# Tuning a nanobody against a GIY-YIG domain protein

The starting design is a 122-residue nanobody directed at a GIY-YIG domain-containing protein from Pseudomonadota. All structures and binding effects here are model predictions, and experiments could disagree with them.

Target sequence: MLNSFQHPPRQQRRPHGSFVKGVTMPKQPCVYILASQPMGTLYIGVTAHLLERIYQHRRGEIPGFTQLHKVHRLVRYEFFATMHEAIAREKQLKRWHRQWKINLIESDNPHWTDLAVALGLEPLASRAPHGGS

Starting nanobody: EVQLQASGGGFVQPGGSLRLSCAASGSTFSTYLMGWFRQAPGKEREFVSAIFPSISGISYYADSVKGRFTISRDNSKNTVYLQMNSLRAEDTATYYCAPFNPFSSVPTYKYWGQGTQVTVSS

Co-folded model of the target and the binder:
């Protein structure tokens, strides 16, 4: 167990520039898929800054569908050379039947693991195991 | 569980180069955002560089090393590398590898691997 990922800083409210100070982040066009749970509600988004965007979703800082329906688990991401390519992929995936999206997710992430944890964000295990059933 | 072993340090003249390696044991290394950190005597440990699990080349650098250091990753060997060029006396430190937390300037990983010493014009 990697202890550096166990807990977010307590009492963090609305930090501006919440990424590591003194780090210049390169833009990388990216399409990502969030899920509320395995086989749950899906959301497809596009961004130039994956980690910041996922952090914002998980903190409820992005109004709309994902905040309302608690769609926060990162189940897939794909990088591209340009935003044009990423936007084209996003539009393509939004047109897919749900089962095709599920097949895509499971092809590389068969257990619907929250990929954000391995990227350094705190786990979403806000529910006790007993409360989740 | 992941055990991390950093190596490749040594003594080098200013302007010289070194390549550090961080080998991990365990099956999950290839999925982690991995980072390099360093600590000079009497100073706090600081972030140096980090790399995404994918081979797409998405990397982060502290401003103090940008343009001189290059991080890379070989998932087939469960290894992350740090190519350090144009080394300066201020780069003298013990270097550590660990998973990177993008929202903390101070790593909280409790079980650091062994570090590797880099000495420039000591």
């Amino acid at each position: 167990m990697l202890n550096s990922f166990q807990h977010p800083p307590r009492q963090q409210r609305r930090p501006h520039g919440s990424f590591v100070k003194g780090v210049t982040m390169p833009k990388q066009p990216c399409v990502y898929i969030l899920a509320s749970q395995p086989m749950g509600t899906l959301y497809i988004g596009v961004t130039a800054h994956l980690l910041e965007r996922i952090y914002q979703h998980r903190r409820g800082e992005i109004p709309g569908f994902t905040q309302l329906h608690k769609v926060h688990r990162l189940v897939r991401y794909e990088f591209f050379a340009t935003m044009h390519e990423a936007i084209a992929r996003e539009k393509q995936l939004k047109r897919w039947h749900r089962q095709w999206k599920i097949n895509l997710i499971e092809s590389d992430n068969p257990h619907w693991t929250d990929l954000a944890v391995a990227l350094g964000l705190e786990p979403l295990a806000s529910r006790a195991p007993h409360g989740g059933s | 569980e992941v055990q991390l072993q950093a190596s490749g340090g040594g003594f080098v003249q200013p302007g010289g180069s070194l390549r550090l390696s961080c080998a991990a044991s365990g099956s999950t290394f290839s999925t982690y955002l991995m980072g390099w950190f360093r600590q000079a005597p009497g100073k706090e440990r600081e972030f140096v560089s980090a790399i995404f699990p994918s081979i797409s080349g998405i990397s982060y650098y502290a401003d103090s090393v940008k343009g001189r250091f290059t991080i890379s990753r070989d998932n087939s060997k469960n290894t992350v590398y740090l190519q350090m060029n144009s080394l300066r006396a201020e780069d003298t430190a013990t270097y550590y590898c660990a998973p990177f937390n993008p929202f903390s300037s101070v790593p909280t990983y409790k079980y650091w691997g062994q570090g590797t010493q880099v000495t420039v014009s000591s």

Numbering runs sequentially along each chain, without an antibody numbering scheme.

The nanobody sits on a largely nonpolar surface. In CDR1, Y32 and L33 meet target A118 and L119. In CDR2, F52, P53, S56 and I58 together cover target Q28, L51, F79 and L119. Framework residues F47, Y60 and D63 lie along the target loop from G22 to P26, while F100, P102 and F103 of CDR3 reach target S18 to V20, L51, Y55, G120 and L121.

Each step mutates the nanobody and is compared with the parent sequence, the best design so far.

## 1. Positions 52, 100 and 111

What follows from F to L at position 52, F to V at position 100 and Y to R at position 111? F52 rests against target L51, F79 and L119, F100 covers target V20, and Y111 has no lasting contact.

The variant is a much poorer predicted binder and is discarded. No reliable binding arrangement emerges. Shrinking two aromatic side chains probably leaves nonpolar surface uncovered, though the mutations cannot be judged separately.

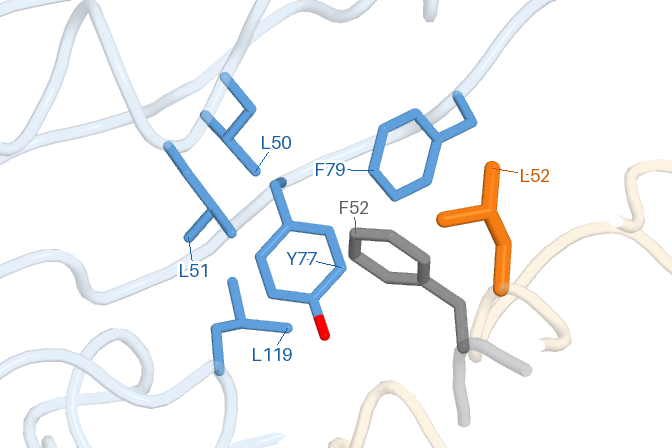
F to L at position 52 near target L50, L51, Y77, F79 and L119, with the old side chain gray, the new one orange and target residues blue. Here and below, any dashes link polar atoms that lie close in one sampled model; the description keeps to bonds found in a majority of the models.

## 2. Positions 32, 101 and 108

How does the design respond to Y to R at position 32, N to H at position 101 and T to S at position 108? Y32 lies against target A118, N101 grazes target V20 and G120, and T108 makes no consistent contact.

The calculation favors this combination, which becomes the parent sequence. R32 only brushes A118 and S108 stays free, but H101 settles against G120. Nanobody F100 adds target F19 and F103 adds target E52, while P102 loses a backbone hydrogen bond to target V20. Closer CDR3 packing may explain the gain.

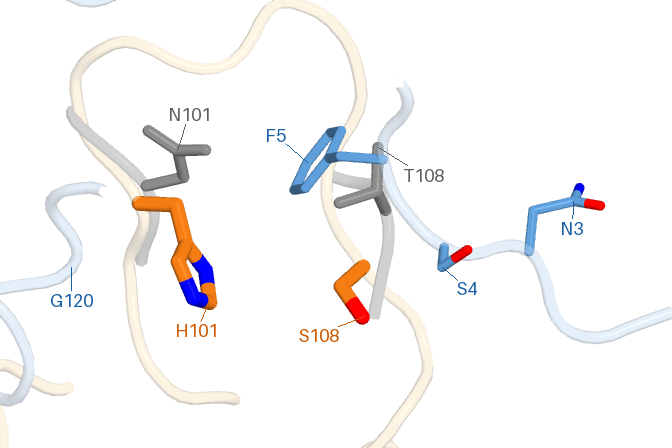
N to H at position 101 and T to S at position 108, with target N3, S4, F5 and G120.

## 3. Positions 31, 33 and 58

What comes of T to V at position 31, L to F at position 33 and I to M at position 58? T31 skims target A118. L33 contacts target L119 and shares a backbone hydrogen bond with A118, and I58 lies on target Q28 and F79.

This design underperforms badly in silico and is dropped. The new residues keep the old contacts and F33 also reaches target L51, but nanobody F52 loses target L50. The ring at 33 may crowd its neighbor, although the contacts hardly explain so large a decline.

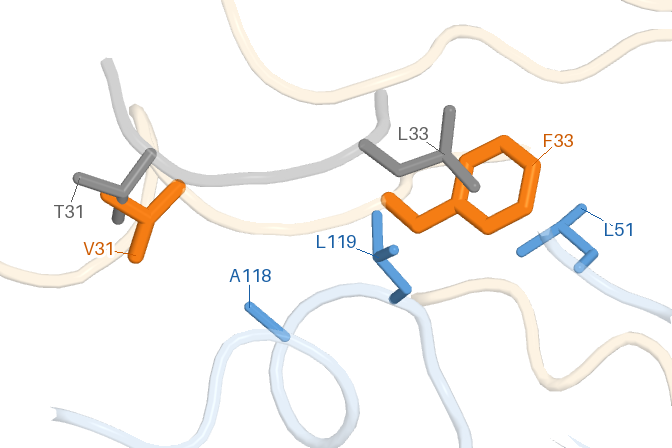
L to F at position 33 and T to V at position 31, beside target L51, A118 and L119.

## 4. Positions 33, 103 and 105

What is the effect of L to I at position 33, F to L at position 103 and S to G at position 105? L33 meets target A118 and L119, and S105 has no regular partner. F103 nestles among target G17, S18, F19, L51, E52, Y55 and L121.

A far weaker binder is expected, so the parent sequence stays. The complex has no dependable predicted arrangement. Both hydrophobic replacements look mild, but isoleucine branches closer to the backbone than leucine, and leucine lacks phenylalanine's flat face. Either could spoil a close fit.

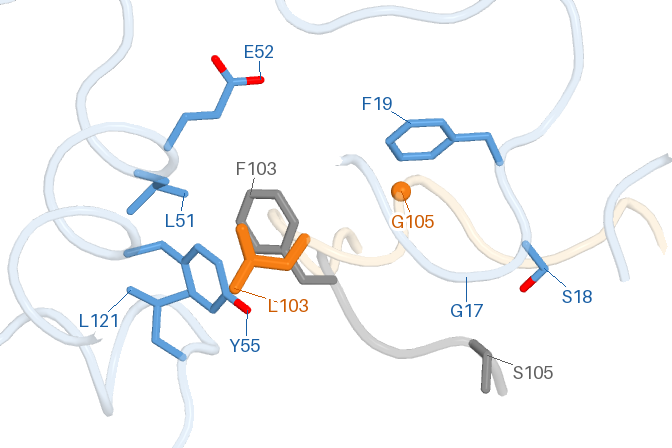
F to L at position 103 and S to G at position 105, with target residues including F19, L51, Y55 and L121.

## 5. Positions 32, 58 and 101

Where do R to K at position 32, I to V at position 58 and H to R at position 101 lead? R32 brushes target A118, I58 contacts target Q28 and F79, and H101 rests on target G120.

The set is predicted to be advantageous and is carried forward. K32 still only brushes A118, and V58 keeps isoleucine's partners with a smaller side chain. R101 forms a salt bridge with target E122. That pairing could contribute, but no mutation is tested alone.

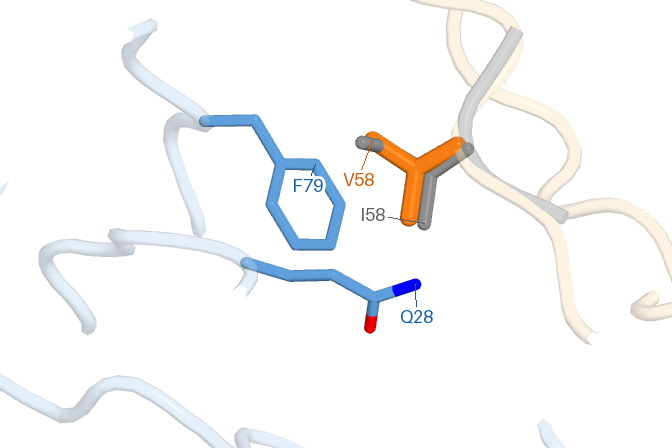
I to V at position 58, next to target Q28 and F79.

## 6. Positions 32, 104 and 110

How do K to Y at position 32, S to R at position 104 and K to R at position 110 fare? K32 grazes target A118, while S104 and K110 have no stable contact.

The mutations are predicted to be tolerated, without real gain, and the parent sequence is retained. Y32 lies more fully on A118, R104 forms a salt bridge with target E122, and R110 stays free. Water competes for exposed charges, which may be why the added pairing brings little.

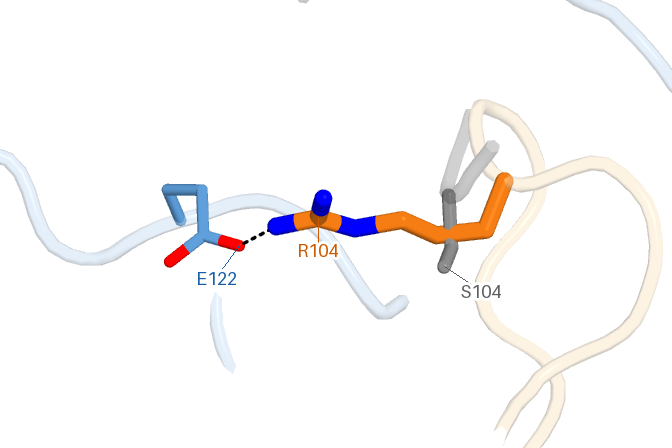
S to R at position 104, with target E122.

## 7. Positions 58, 102 and 103

What happens with V to A at position 58, P to T at position 102 and F to L at position 103? V58 touches target Q28 and F79, and P102 sits against target F19, L51 and G120. F103 occupies the pocket lined by target S18, F19, L51, E52, Y55 and L121.

The calculation strongly disfavors the result, which is set aside. The nanobody shifts, A58 loses Q28, and L103 has no lasting contact. T102 touches L121 and forms a backbone hydrogen bond with G120. Losing both the rigid proline and the aromatic ring plausibly unseats CDR3.

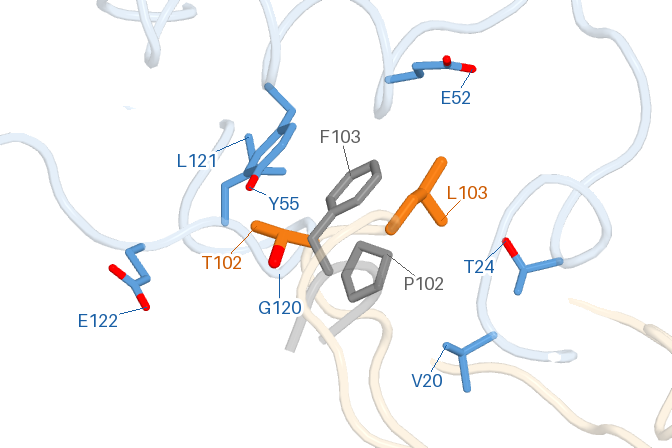
P to T at position 102 and F to L at position 103, with target residues including V20, Y55, G120 and L121.

## 8. Positions 54 and 107

What do S to G at position 54 and P to T at position 107 do? S54 lightly touches target Y77 and F79, and P107 has no steady partner.

The pair outperforms the parent sequence in silico and replaces it. Neither new residue holds a contact with the target. Nanobody P102 gains target L121, while S56 loosens from target F79 and R101 loses its salt bridge, suggesting that the bridge is dispensable. Greater backbone freedom may help the loops settle, but the contacts give no clear explanation.

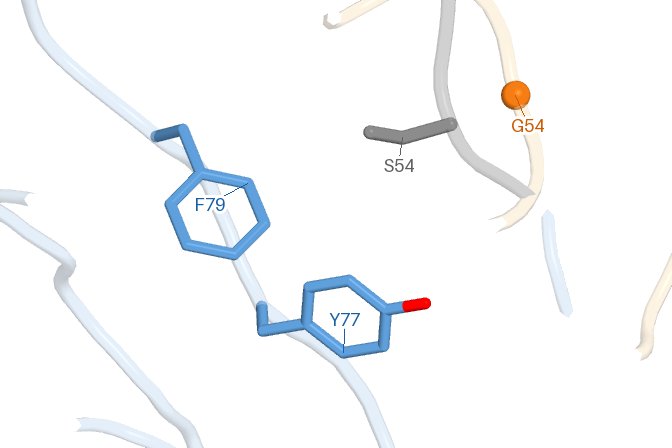
S to G at position 54, near target Y77 and F79.

## 9. Positions 31 and 101

How does the interface take T to P at position 31 and R to K at position 101? T31 skims target A118, and R101 lies against target G120.

Predicted binding is about the same, and neither mutation is kept. P31 still skims A118, K101 only grazes G120, and nanobody P102 loses target L121. These contacts seem to count for little.

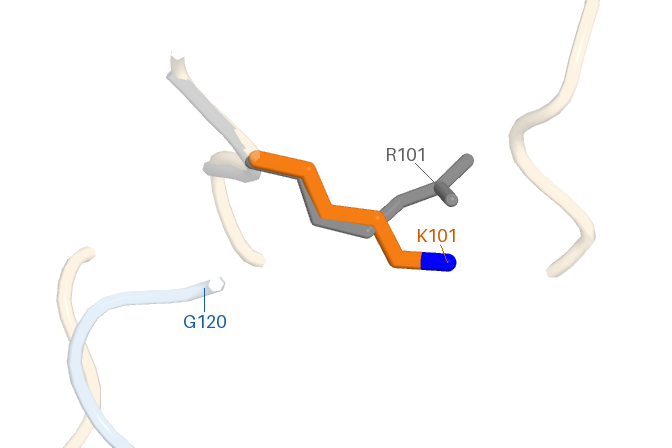
R to K at position 101, beside target G120.

## 10. Positions 31, 32 and 55

What results from T to I at position 31, K to Y at position 32 and I to S at position 55? T31 and K32 make glancing contact with target A118, and I55 has no consistent contact.

The calculation shows no real preference, leaving the parent sequence in place. I31 and Y32 both press on A118, S55 stays free, and nanobody P102 again loses target L121. As in step 6, covering more of this small alanine appears to add little.

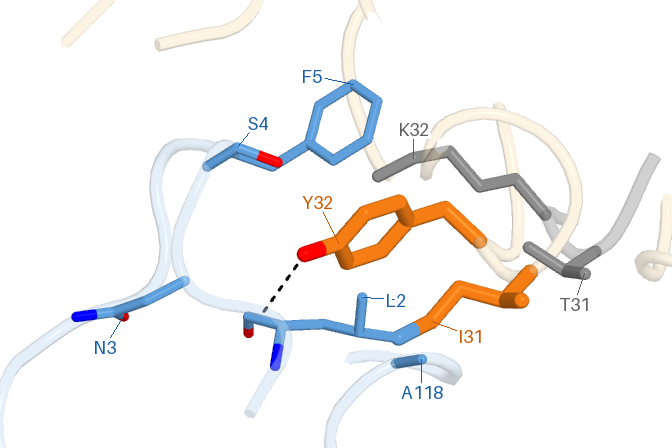
K to Y at position 32 and T to I at position 31, with target L2 to F5 and A118.

## 11. Positions 102 and 103

What is the outcome of P to R at position 102 and F to V at position 103? P102 contacts target F19, L51, G120 and L121 and shares a backbone hydrogen bond with target V20. F103 fills the adjacent pocket by target Y55.

The pair is predicted to be severely damaging and is rejected. The nanobody moves, with R102 lying on Y55 and hydrogen bonding to G120 through the backbone, while V103 merely grazes F19. New framework contacts along target V23 to P26 apparently cannot replace the lost nonpolar packing.

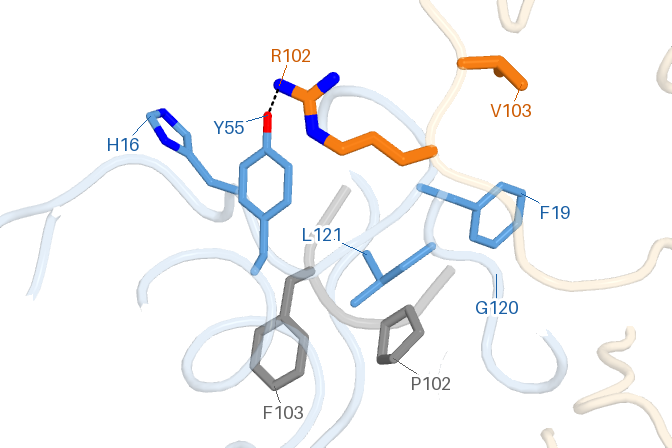
P to R at position 102 and F to V at position 103, with the parent overlaid on the variant's pose, near target H16, F19, Y55, G120 and L121.

## 12. Positions 31, 101 and 108

What changes with T to L at position 31, R to H at position 101 and S to E at position 108? T31 brushes target A118, R101 rests on target G120, and S108 has no regular contact.

In silico the variant performs much like the parent sequence, which stays. L31 still brushes A118, and E108 finds no partner. H101 keeps the G120 contact and adds a hydrogen bond to its backbone, perhaps merely replacing one made with water.

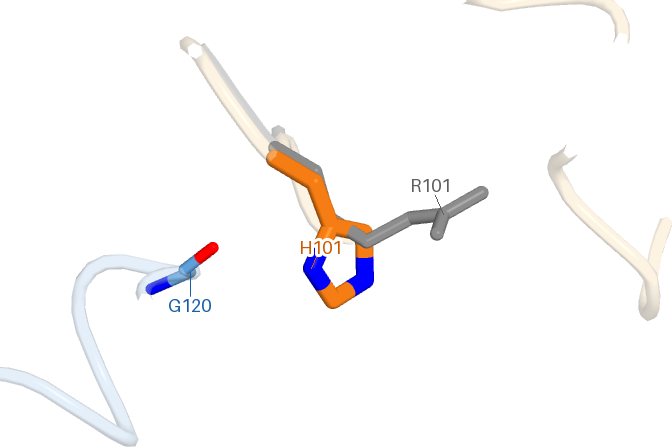
R to H at position 101, with target G120.

## 13. Positions 31, 55 and 101

And what about T to L at position 31 and R to H at position 101, now with I to R at position 55? T31 and R101 meet target A118 and G120 as before, and I55 holds no contact.

A binder of similar strength is expected, and the variant is not adopted. L31 and H101 behave as in step 12, and R55 stays unengaged. Position 55 probably faces solvent, which would let it accept isoleucine, serine or arginine.

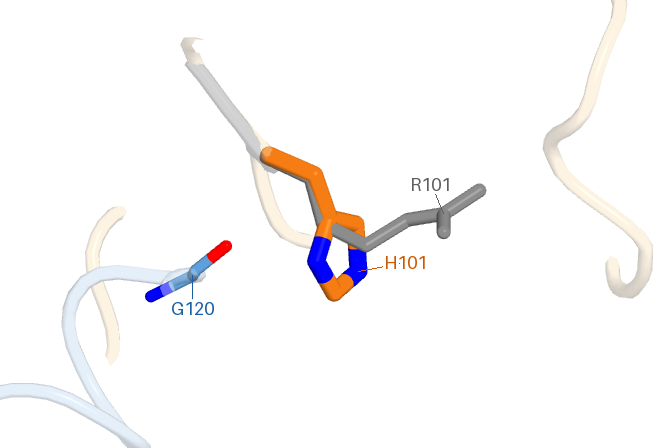
Histidine in place of arginine at position 101, alongside target G120.

## 14. Positions 100 and 103

How do F to N at position 100 and F to T at position 103 play out? F100 covers target F19 and V20, and F103 sits among target residues including F19, L51 and Y55.

This is a far poorer predicted binder, and it goes no further. The nanobody shifts, N100 hydrogen bonds to the backbone of target L119, and T103 just reaches target E122. Nanobody F52 also loses target L50 and L51. Small polar side chains seem ill suited to this hydrophobic patch.

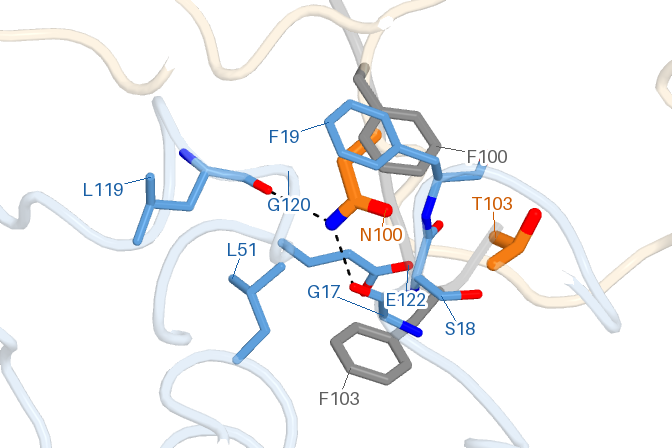
F to T at position 103 and F to N at position 100, with target residues including F19, L51, L119 and E122.

## 15. Positions 31, 58 and 103

What follows T to R at position 31, V to Y at position 58 and F to G at position 103? T31 skims target A118, V58 touches target Q28 and F79, and F103 occupies its pocket.

The variant is heavily disfavored by the calculation and is discarded. R31 still skims A118. Y58 keeps valine's partners and hydrogen bonds to the backbone of target F80, and nanobody R101 regains its salt bridge. G103, however, offers only a backbone hydrogen bond to target F19. The emptied pocket likely outweighs these polar additions.

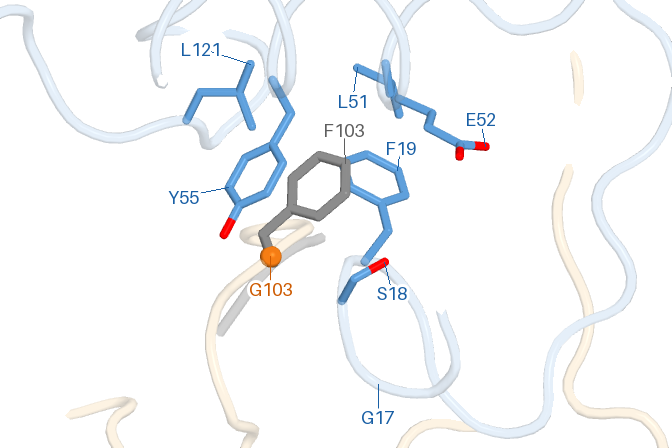
F to G at position 103, among target G17 to F19, L51, E52, Y55 and L121.

## 16. Positions 33, 56 and 103

What do L to R at position 33, S to G at position 56 and F to W at position 103 bring? L33 contacts target L51 and L119 and bonds to the A118 backbone. S56 grazes target F79, and F103 lies between target F19, Y55 and their neighbors.

The design falls far short of the parent sequence in silico and is dropped. No trustworthy placement is found. Arginine would put a charge against leucines, and tryptophan may overfill the pocket, but their effects cannot be separated.

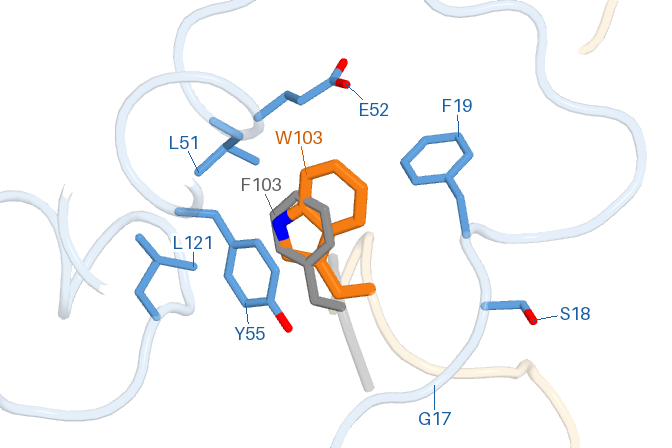
F to W at position 103, with target residues including F19, L51, Y55 and L121.

## 17. Positions 32, 33 and 103

Where do K to V at position 32, L to M at position 33 and F to V at position 103 leave the design? K32 brushes target A118, L33 meets target L51, A118 and L119, and F103 spans its pocket.

A much weaker binder is expected, so the parent sequence stands. V32 and M33 preserve the old contacts, but V103 reaches only target F19 and Y55. Nanobody S59 and Y60 also lose hydrogen bonds to target Q28. An underfilled pocket is the likeliest cause.

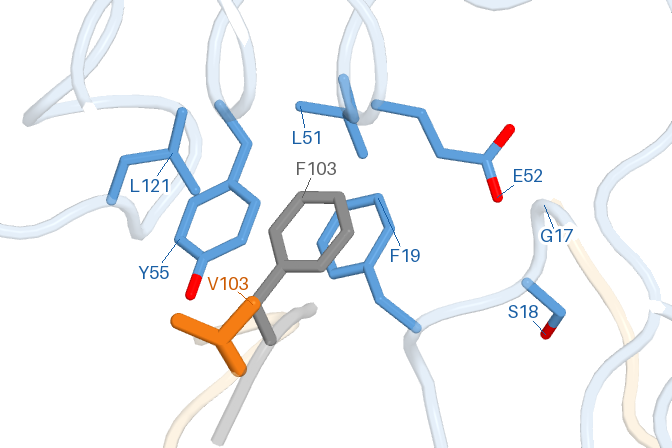
F to V at position 103, with target residues including F19, L51, Y55 and L121.

## The resulting design

The best design comes from step 8 and is a far better predicted binder than the start, with a confidently modelled interface. It differs by Y to K at position 32, S to G at position 54, I to V at position 58, N to R at position 101, P to T at position 107 and T to S at position 108.

Final nanobody: EVQLQASGGGFVQPGGSLRLSCAASGSTFSTKLMGWFRQAPGKEREFVSAIFPGISGVSYYADSVKGRFTISRDNSKNTVYLQMNSLRAEDTATYYCAPFRPFSSVTSYKYWGQGTQVTVSS

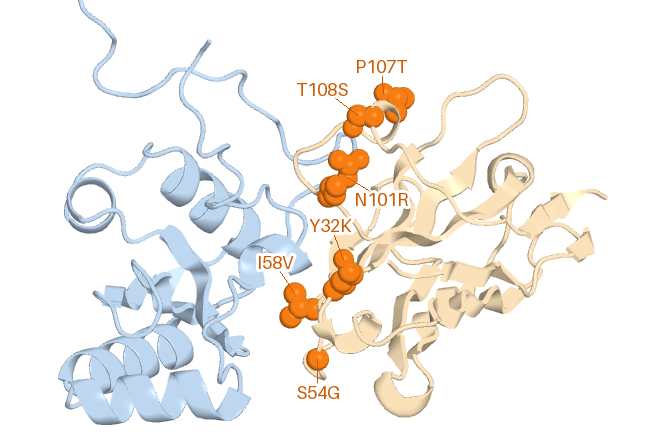
The whole final complex, with the target pale blue, the nanobody pale orange and side chains that differ from the start as orange spheres.

## What this target wants

The predictions favor closely fitted hydrophobic side chains over target F19, V20, L51, Y55, F79, L119 and L121. On the nanobody, that means leucine at 33, phenylalanine at 52, 100 and 103, proline at 102, and a compact branched residue such as valine at 58. The evidence is strongest for F103, since every variant lacking it fares far worse, though always alongside other mutations. Nanobody F47, S59, Y60 and D63 add packing and hydrogen bonds along target F19 to Q28, but are never varied.

The rim is more permissive. Nanobody positions 31, 32, 55 and 108 accept varied chemistry, and position 101 takes arginine, histidine or lysine. The calculations argue against shrinking, enlarging or adding charge to the core side chains, and against trading their packing for extra hydrogen bonds or a salt bridge to target E122.